# An antibody Fv against a Paenibacillus acetyltransferase

The target is a GNAT family acetyltransferase from Paenibacillus, and the sequence used may be one domain of it. The site is a helical face rich in charged residues, together with neighbouring loops and part of a strand.

Target: MQKLLFTKGYRDHDKLRASFFELAANTFGIHFEEWYQQGCWGEGYVPFSYVDGDQVVANVSVNLLELIIHGEKYKAIQIGTVMTHPDYR

Starting Fv: VH: EVQLVESGGGLIQPGGSLRLSCSASEFTFSGNYMTWVRQAPGKGLEWVSIIRHGRNAKYADSVKGRFSISRDDSRNTLYLQMNSLRAEDTAVYYCARLYSPYGSSSSLEGLDIWGQGTMVTVSS VL: QSALTQPPSASGSPGQSVTISCTGTRSDVSYGYFISWYQQHPGKAPKLIISENSKRPSGVPARFSGSKSGNRASLTVSGLQTEDEADYYCSSLSYAFLKEVFGTGTKVTVL

Here is the predicted structure of the unmutated complex.
Amino acid sequence: MQKLLFTKGYRDHDKLRASFFELAANTFGIHFEEWYQQGCWGEGYVPFSYVDGDQVVANVSVNLLELIIHGEKYKAIQIGTVMTHPDYR
Amino acid sequence: EVQLVESGGGLIQPGGSLRLSCSASEFTFSGNYMTWVRQAPGKGLEWVSIIRHGRNAKYADSVKGRFSISRDDSRNTLYLQMNSLRAEDTAVYYCARLYSPYGSSSSLEGLDIWGQGTMVTVSS
Amino acid sequence: QSALTQPPSASGSPGQSVTISCTGTRSDVSYGYFISWYQQHPGKAPKLIISENSKRPSGVPARFSGSKSGNRASLTVSGLQTEDEADYYCSSLSYAFLKEVFGTGTKVTVL
């Protein structure tokens, strides 16, 4: 049995990034490649994952937001991209 | 020099079984994916199966449930057990290395080392 | 299982350029993100000539180049030579699911 590793913020890790995008497309139908190529994966978006070698097997992402409510600014954290790999469920 | 050599091909009747072997020299299997790819006479390449670090393998839908891939890293040998063979399984079977060491951040290099292939003929 | 679509043949005279397309569904090409190309001469095992969409392994001549955009990848052979006459296959590997899909193959003829 392979051990799962915890990792985060792997924007510049080509294999884990590809695995993340593929799992998201499989889970939600979301295609992140254009979003990534447009530079939208910034410092405020951080995936937190368990990985098995080159495969992302579970993920929760954090996205830092600024909300405007009745003219006032608030910092908020959005939890998203919550997914598990179907072969590891 | 890095080499892969397949063996175990031959003529078999439909419904029969064969076991293919693939031996590696001058590199260790550990840390690499090993793959079987087949090519029917006059046809294109078809991926068959892949295995990594002795984990459960992945298979093409056309062979799932009939073929079993395994590896013995101590002997640097890859196996393909083929059961319930059909005429459409007739092909040259290649083993190949997919370079991707465990924990590496590098991209996969594709199938960079191929054997010479072994012919499997399924015919009555 | 889907295959990546390639033209069945392509040709050019020595010194010309030939470009081979490799087209999948959005899920095949997008999910793989990395396309490889293989050259196969008659009776021989395939040889990797392009990895990771555009990288050349050691020993592959610079006249081979690859690119990828959207669900389409391309292999270009510039300065075509007689030894480039062969079958060419693209492939896409899913990192997430460890599945591979080969293209339908293209026979390149040097005129």
């Amino acid at each position: 049995m392979q051990k799962l590793l915890f990792t985060k913020g792997y924007r510049d890790h080509d294999k884990l990034r590809a695995s993340f995008f593929e799992l998201a497309a499989n889970t939600f139908g979301i295609h992140f490649e254009e979003w990534y190529q447009q530079g939208c994966w910034g410092e405020g978006y951080v995936p937190f994952s368990y990985v098995d070698g080159d495969q992302v097997v579970a993920n929760v992402s954090v996205n830092l937001l600024e909300l405007i409510i009745h003219g006032e600014k608030y910092k908020a954290i959005q939890i998203g991209t919550v997914m598990t790999h179907p072969d590891y469920r | 020099e890095v080499q892969l050599v397949e063996s175990g091909g031959g003529l078999i009747q439909p419904g029969g079984s064969l076991r293919l072997s693939c031996s590696a020299s001058e590199f260790t299997f550990s840390g690499n994916y090993m793959t079987w790819v087949r090519q029917a006479p006059g046809k294109g390449l078809e991926w068959v199966s892949i295995i990594r670090h002795g984990r459960n393998a992945k298979y093409a839908d056309s062979v799932k449930g009939r073929f079993s891939i395994s590896r013995d890293d101590s002997r640097n040998t890859l196996y393909l057990q083929m059961n319930s063979l059909r005429a459409e399984d007739t092909a040259v079977y290649y083993c190949a290395r997919l370079y991707s060491p465990y924990g590496s951040s590098s991209s996969l290099e594709g199938l960079d080392i191929w054997g010479q292939g072994t012919m499997v003929t399924v015919s009555s | 299982q889907s295959a990546l679509t390639q033209p069945p043949s392509a040709s050019g005279s020595p010194g010309q350029s030939v470009t081979i397309s490799c087209t999948g569904t959005r899920s095949d090409v997008s999910y793989g993100y990395f396309i490889s190309w293989y050259q196969q001469h008659p009776g021989k095992a395939p040889k990797l000539i392009i990895s990771e969409n555009s990288k050349r392994p050691s020993g592959v001549p610079a006249r081979f180049s690859g690119s990828k955009s959207g669900n389409r990848a391309s292999l270009t052979v510039s300065g075509l030579q007689t030894e480039d006459e062969a079958d060419y296959y693209c492939s896409s590997l899913s990192y997430a699911f460890l599945k591979e899909v080969f293209g339908t193959g293209t026979k390149v003829t040097v005129l």

All structures and binding effects here are model predictions, and experiments might show something different. Numbering is sequential along each chain. Binder residues carry HC (heavy chain) or LC (light chain), and unprefixed residues belong to the target. Each variant is made from the parent, the best design so far.

At the start, LC CDR-L3 lies against K15, S19, E22, N26, Q55, H85 and P86, while CDR-L1 reaches D14, A18, F21, H31 and E33. The HC loops mainly meet H13, K15 and the acidic D52, D54 and D87.

## CDR-H3 and the light-chain loops

It would seem that HC S104→T/S107→D leaves predicted affinity lower. HC S104 only grazes H13 and K15, and HC S107 has no lasting contact, yet the variant cannot be placed reliably on the target. The contacts do not explain this, though added negative charge may suit an acidic site poorly. The parent stays.

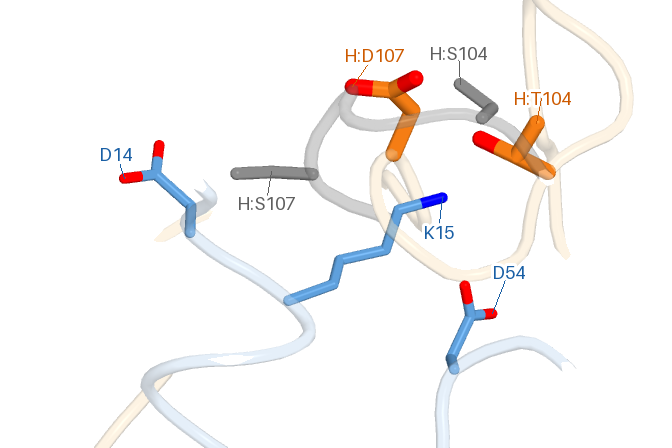
HC S104→T/S107→D with D14, K15 and D54; old side chains are gray, new ones orange and target residues blue. Throughout, dashed lines are the polar contacts of just the one model drawn; the text counts only contacts that most of the models share.

Introduce LC S94→G and what you get is no real shift in predicted binding. Removing the hydroxyl removes a hydrogen bond to E22, and the HC R55 salt bridge to D52 also goes. New packing, including LC F34 on A18 and LC Y95 on D54, may compensate. The serine is kept.

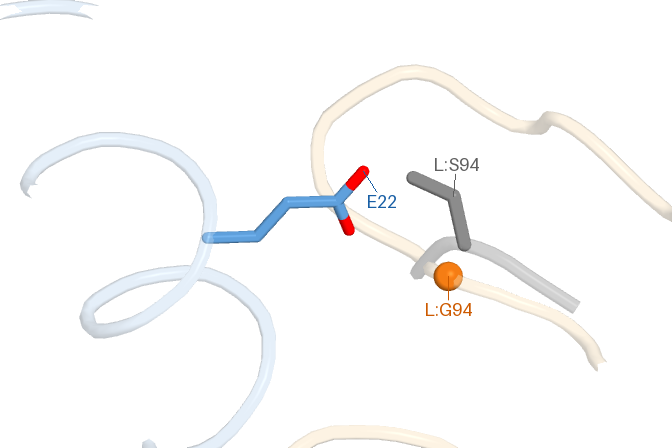
LC S94→G with target E22.

A change is made to the binder: LC L98→F. The predicted outcome for binding is a decline. Leucine rests against Q55, whereas the phenylalanine variant has no dependable pose, suggesting that a rigid ring fits this space poorly. The edit is dropped.

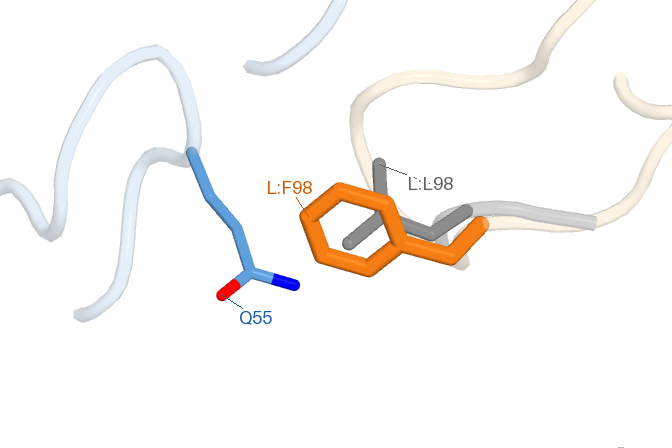
LC L98→F with target Q55.

Relative to the parent, LC F34→K/F97→L seems to strongly disfavor complex formation in the model. LC F34 lies against D14, and LC F97 spans E22, N26, H85 and P86. With both rings replaced, the binding mode becomes uncertain. Lost aromatic packing at either position could be responsible, and neither edit is kept.

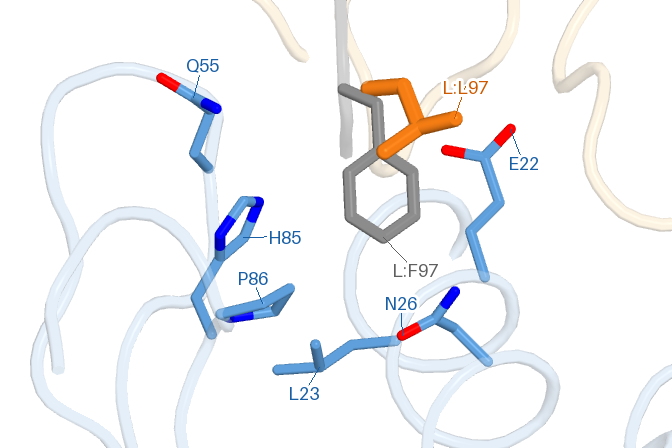
LC F97→L with target E22, N26, H85 and P86.

In simulations of the complex, the LC L93→F variant is predicted to bind far more favorably than the parent. Leucine has no persistent contact and phenylalanine only brushes E22, so the effect is probably indirect, perhaps through bracing of the loop. Elsewhere, LC K68 gains a salt bridge to E33 and LC Y95 meets D54, while HC R55 loses its bridge to D52 and HC L108 leaves K15. This variant becomes the parent.

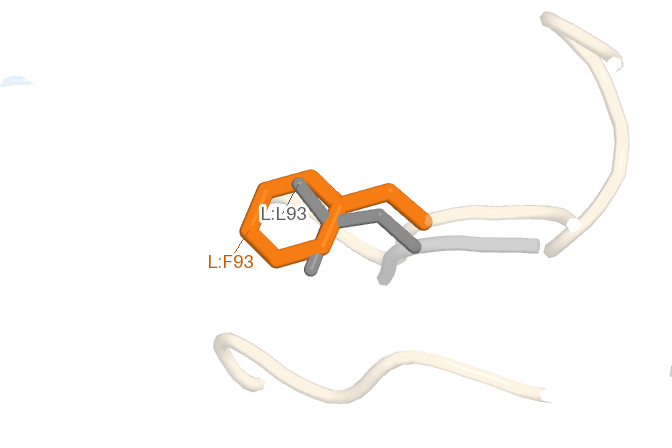
Close-up of LC L93→F.

## The heavy-chain loops and their light-chain partners

It would seem that HC R55→N/LC L98→K leaves predicted affinity much lower. In this parent HC R55 touches M1 and LC L98 touches Q55, but the variant finds no reliable placement. Charging a nonpolar packing position is a plausible cost, though the loss of arginine cannot be separated from it. Both edits are discarded.

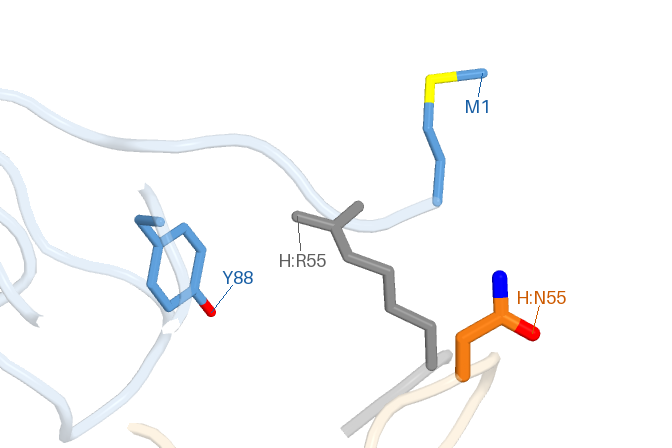
HC R55→N with target M1 and Y88.

Introduce HC R52→I/S104→L/S105→P/S106→T and what you get is a steep decline in predicted binding. In the parent, HC R52 skims G53 and D54, the HC S104 backbone hydrogen-bonds to K15, HC S105 sits against H13, and HC S106 has no regular partner. The variant's pose is unresolved. Proline restricts the backbone and lacks an amide hydrogen, so it may distort CDR-H3, but it is not tested alone. The parent stands.

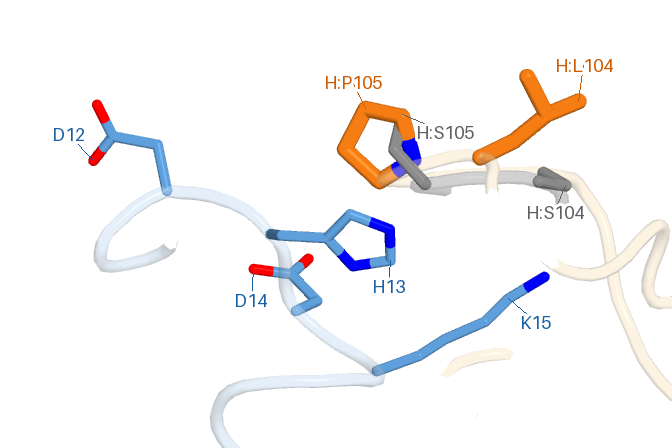
HC S104→L/S105→P with target D12, H13, D14 and K15.

The binder receives HC Y33→K/Y102→G/S107→Y together with LC S94→V. The computed outcome is a decline in binding. The HC Y33 hydrogen bond to D54 and HC Y102 packing on G53 disappear, and HC Y107 finds no partner. LC V94 touches E22 but cannot donate serine's hydrogen bond, and the LC K68 bridge to E33 is lost. New contacts from HC R52 to Q55 and LC A96 to L23 apparently fall short of compensating. Nothing is carried forward.

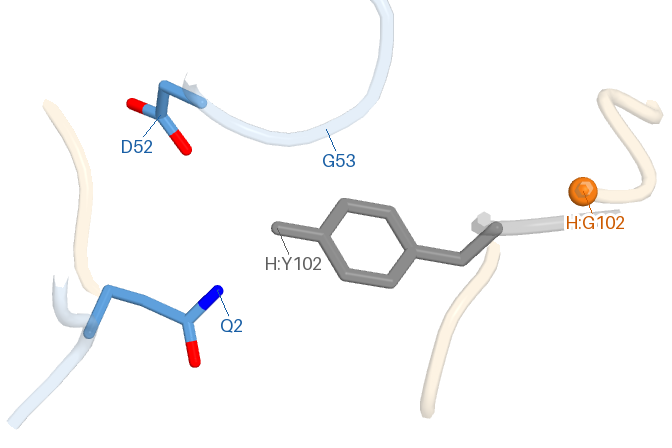
HC Y102→G with target Q2, D52 and G53.

Relative to the parent, HC L108→D/LC Y31→F is predicted to favor complex formation. HC position 108 has no stable contact before or after. LC Y31 lies against E22, whereas the phenylalanine holds no contact, and the LC K68 bridge to E33 goes. These contacts do not account for the gain. Both edits pass into the new parent.

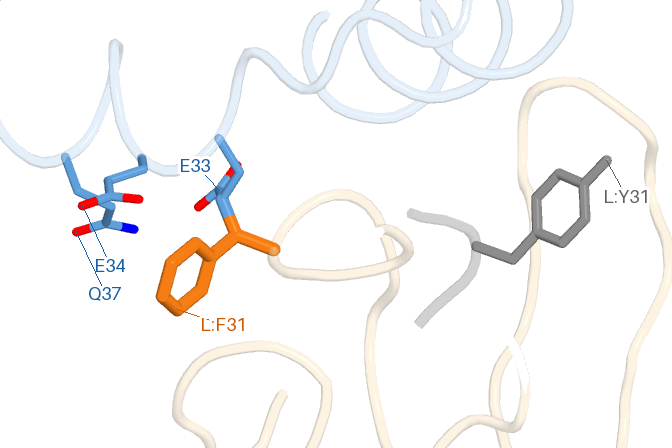
LC Y31→F with target E33, E34 and Q37.

In simulations, the HC R52→Y variant is predicted to bind less favorably than the parent. Arginine lightly touches G53 and D54, while tyrosine settles on G53. Despite new contacts elsewhere, CDR-H3 loses backbone hydrogen bonds from HC P101 to K15 and HC S105 to D14, along with packing on H13. The ring may shift the heavy chain, and it removes a positive charge near an acidic loop. Arginine stays.

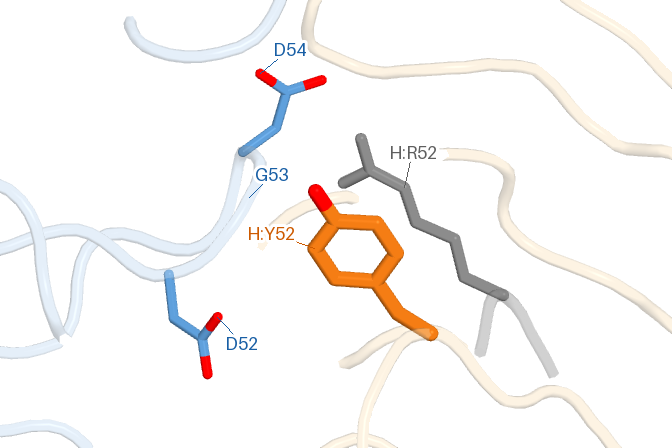
HC R52→Y with target D52, G53 and D54.

## The helical face and its rim

It would seem that LC A96→S leaves predicted affinity about where it was. Both residues pack against S19 and E22 and hydrogen-bond through the backbone to E22, Q55 and H85. Those bonds need no particular side chain, which probably explains why a small hydroxyl matters little. Alanine is retained.

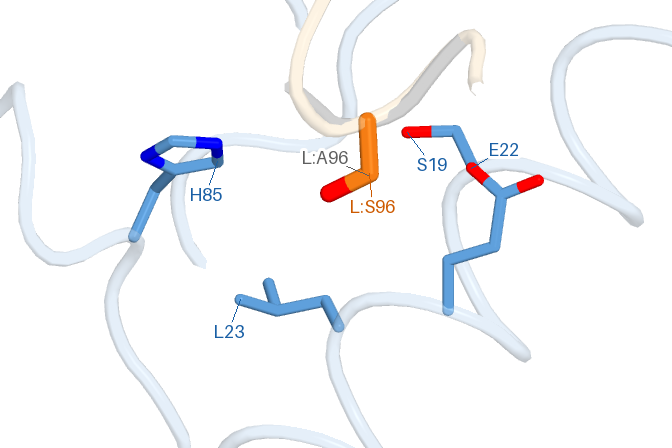
LC A96→S with target S19, E22, L23 and H85.

Introduce HC R55→K with LC D28→Y/G32→M/Y33→Q and what you get is an improvement in predicted binding. LC Y33 only grazes E22 in the parent, whereas glutamine lies against A18 and F21 and hydrogen-bonds to the A18 backbone. LC V29 and LC S30 also engage H31. The other new side chains hold no contact, the HC R55 bridge to D52, present in this parent, is lost, and HC R52 approaches the like-charged K15. Glutamine's flexible amide offers a plausible explanation, but no edit is isolated. This variant becomes the parent.

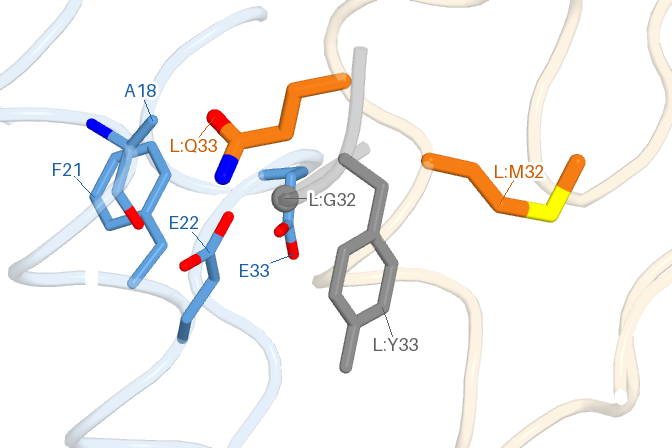
LC G32→M/Y33→Q with target A18, F21, E22 and E33.

A change is made to the binder: HC S105→Y/LC S30→R. The predicted outcome is a large decline in binding. HC Y105 keeps its contacts with H13 and D14 but loses the backbone bond to K15. LC R30 trades the hydrogen bond to H31 for packing on A25. LC V29 also leaves H31, and HC R52 loses a salt bridge to D54. Bulk at either small polar position may displace the loops. Both serines stay.

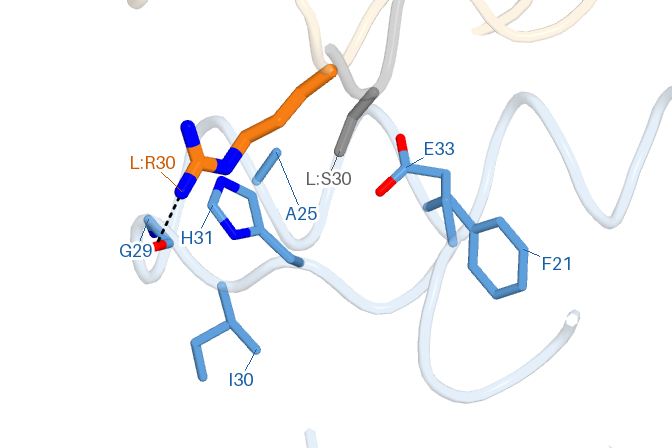
LC S30→R with target F21, A25, H31 and E33.

Relative to the parent, LC F31→Y/F97→L seems to sharply disfavor the modelled complex. Either ring at LC position 31 now rests on E22, but LC L97 loses the packing against E22, N26, H85 and P86. This points to leucine lacking the reach and flat surface of phenylalanine, although the restored tyrosine may contribute. The pair is dropped.

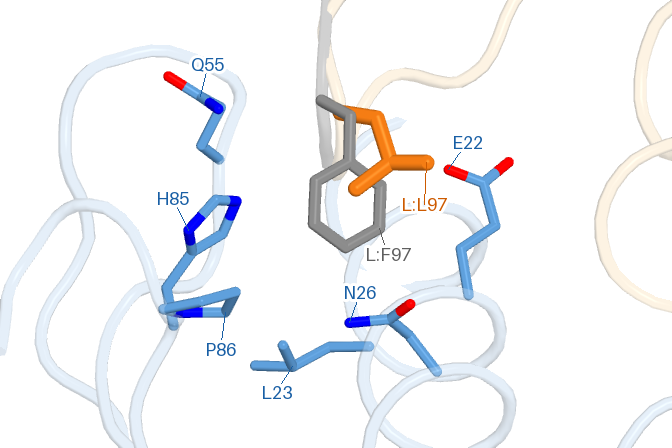
LC F97→L with target E22, N26, H85 and P86.

In simulations, the variant combining HC S100→T/S105→D with LC F31→Y/F97→L is computed to bind far less favorably than the parent. No trustworthy pose emerges. Both HC serines hydrogen-bond to K15 in the parent, and an aspartate near D14 could be repelled. However, the LC pair already produces a large predicted loss, so the HC edits cannot be judged. The parent is unchanged.

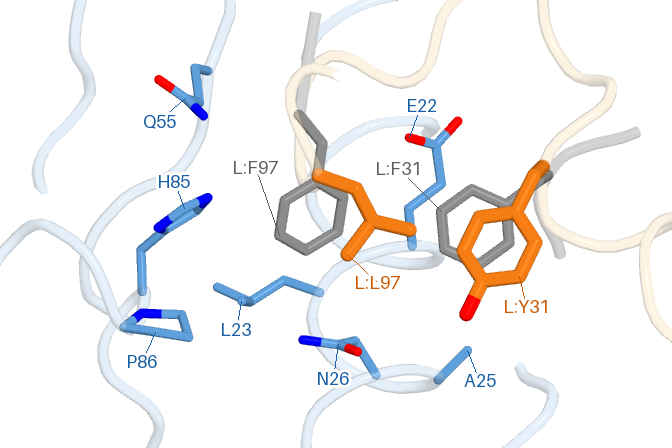
LC F31→Y/F97→L with target E22, A25, N26, H85 and P86.

It would seem that HC S100→Y with LC S30→T/Y95→D/F97→L leaves predicted affinity much lower. All the replaced residues touch the target. LC Y95 in particular covers K15, A18, S19 and D54, with a backbone bond to E22. Aspartate there would remove a broad surface and put negative charge near acidic residues, but the pose is too uncertain to assign a cause. These edits are discarded.

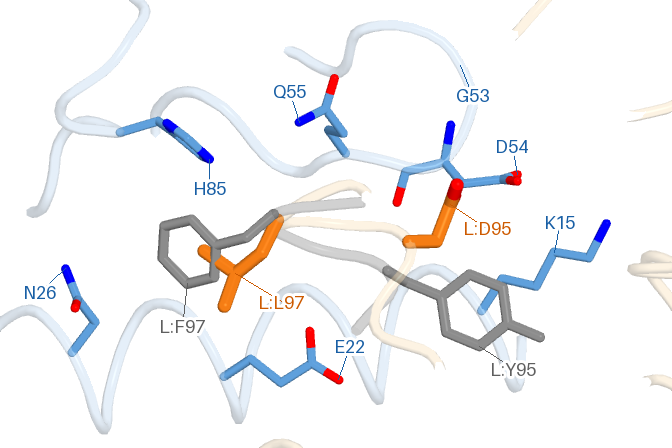
LC Y95→D/F97→L with target K15, E22, N26, D54 and H85.

Introduce LC S27→G and predicted binding hardly shifts. Serine and glycine both just reach H31, suggesting that this side chain contributes little. Serine is kept.

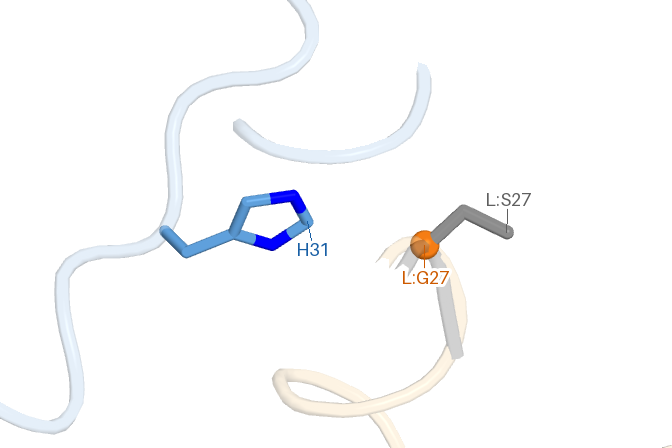
LC S27→G with target H31.

A change is made to the binder: LC L98→I. The computed outcome for binding is essentially no change. Isoleucine preserves the packing on Q55, although LC F97 loses its contact with E22. A nonpolar side chain of the same size appears sufficient. Leucine stays.

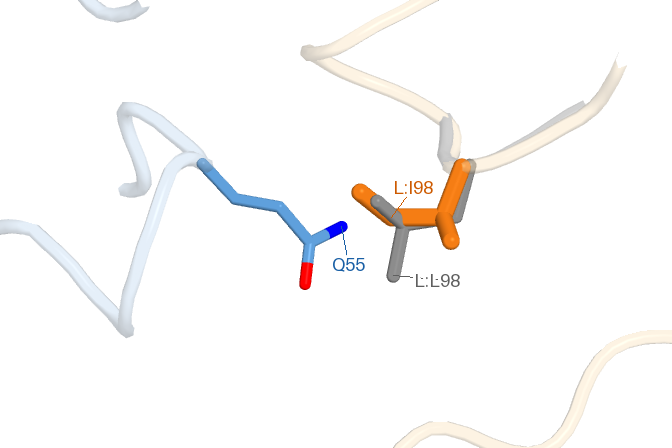
LC L98→I with target Q55.

## The whole interface

The best design carries HC R55→K/L108→D and LC D28→Y/Y31→F/G32→M/Y33→Q/L93→F. It is predicted to bind far better than the start, with a confidently modelled interface.

Final Fv: VH: EVQLVESGGGLIQPGGSLRLSCSASEFTFSGNYMTWVRQAPGKGLEWVSIIRHGKNAKYADSVKGRFSISRDDSRNTLYLQMNSLRAEDTAVYYCARLYSPYGSSSSDEGLDIWGQGTMVTVSS VL: QSALTQPPSASGSPGQSVTISCTGTRSYVSFMQFISWYQQHPGKAPKLIISENSKRPSGVPARFSGSKSGNRASLTVSGLQTEDEADYYCSSFSYAFLKEVFGTGTKVTVL

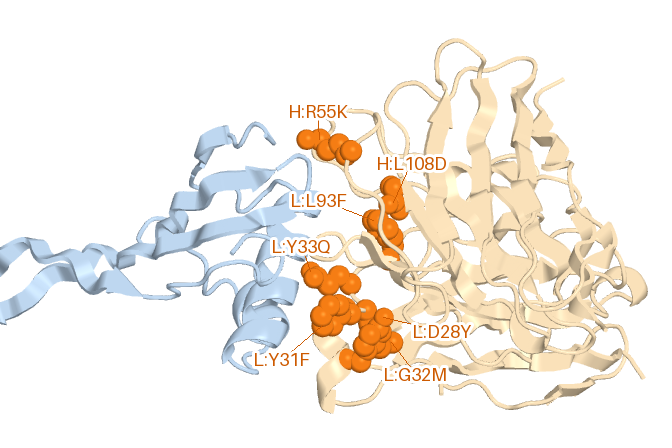
The final complex, with the target pale blue, the binder pale orange and side chains that differ from the start as orange spheres.

The predictions favor an aromatic CDR-L3 around E22. LC Y95 and LC F97 supply broad packing, while LC L93→F, the only edit to bring a predicted gain on its own, seems to act indirectly. LC position 96 accepts alanine or serine, position 98 accepts leucine or isoleucine against Q55, and the LC S94 hydroxyl is dispensable. In CDR-L1, the favored arrangement places LC S30 at H31 and LC Q33 at A18 and F21.

On the heavy chain, the predictions favor small CDR-H3 residues at positions 100, 104 and 105 that hydrogen-bond to K15, largely through the backbone. Donors and positive charges face the acidic loops, with HC Y33 and HC R52 at D54 and HC K58 at D87. The clearest edits to avoid are HC R52→Y and LC L98→F. Combined edits also argue against shrinking LC F97, charging LC Y95 or LC L98, and enlarging the serines that contact K15 and H31.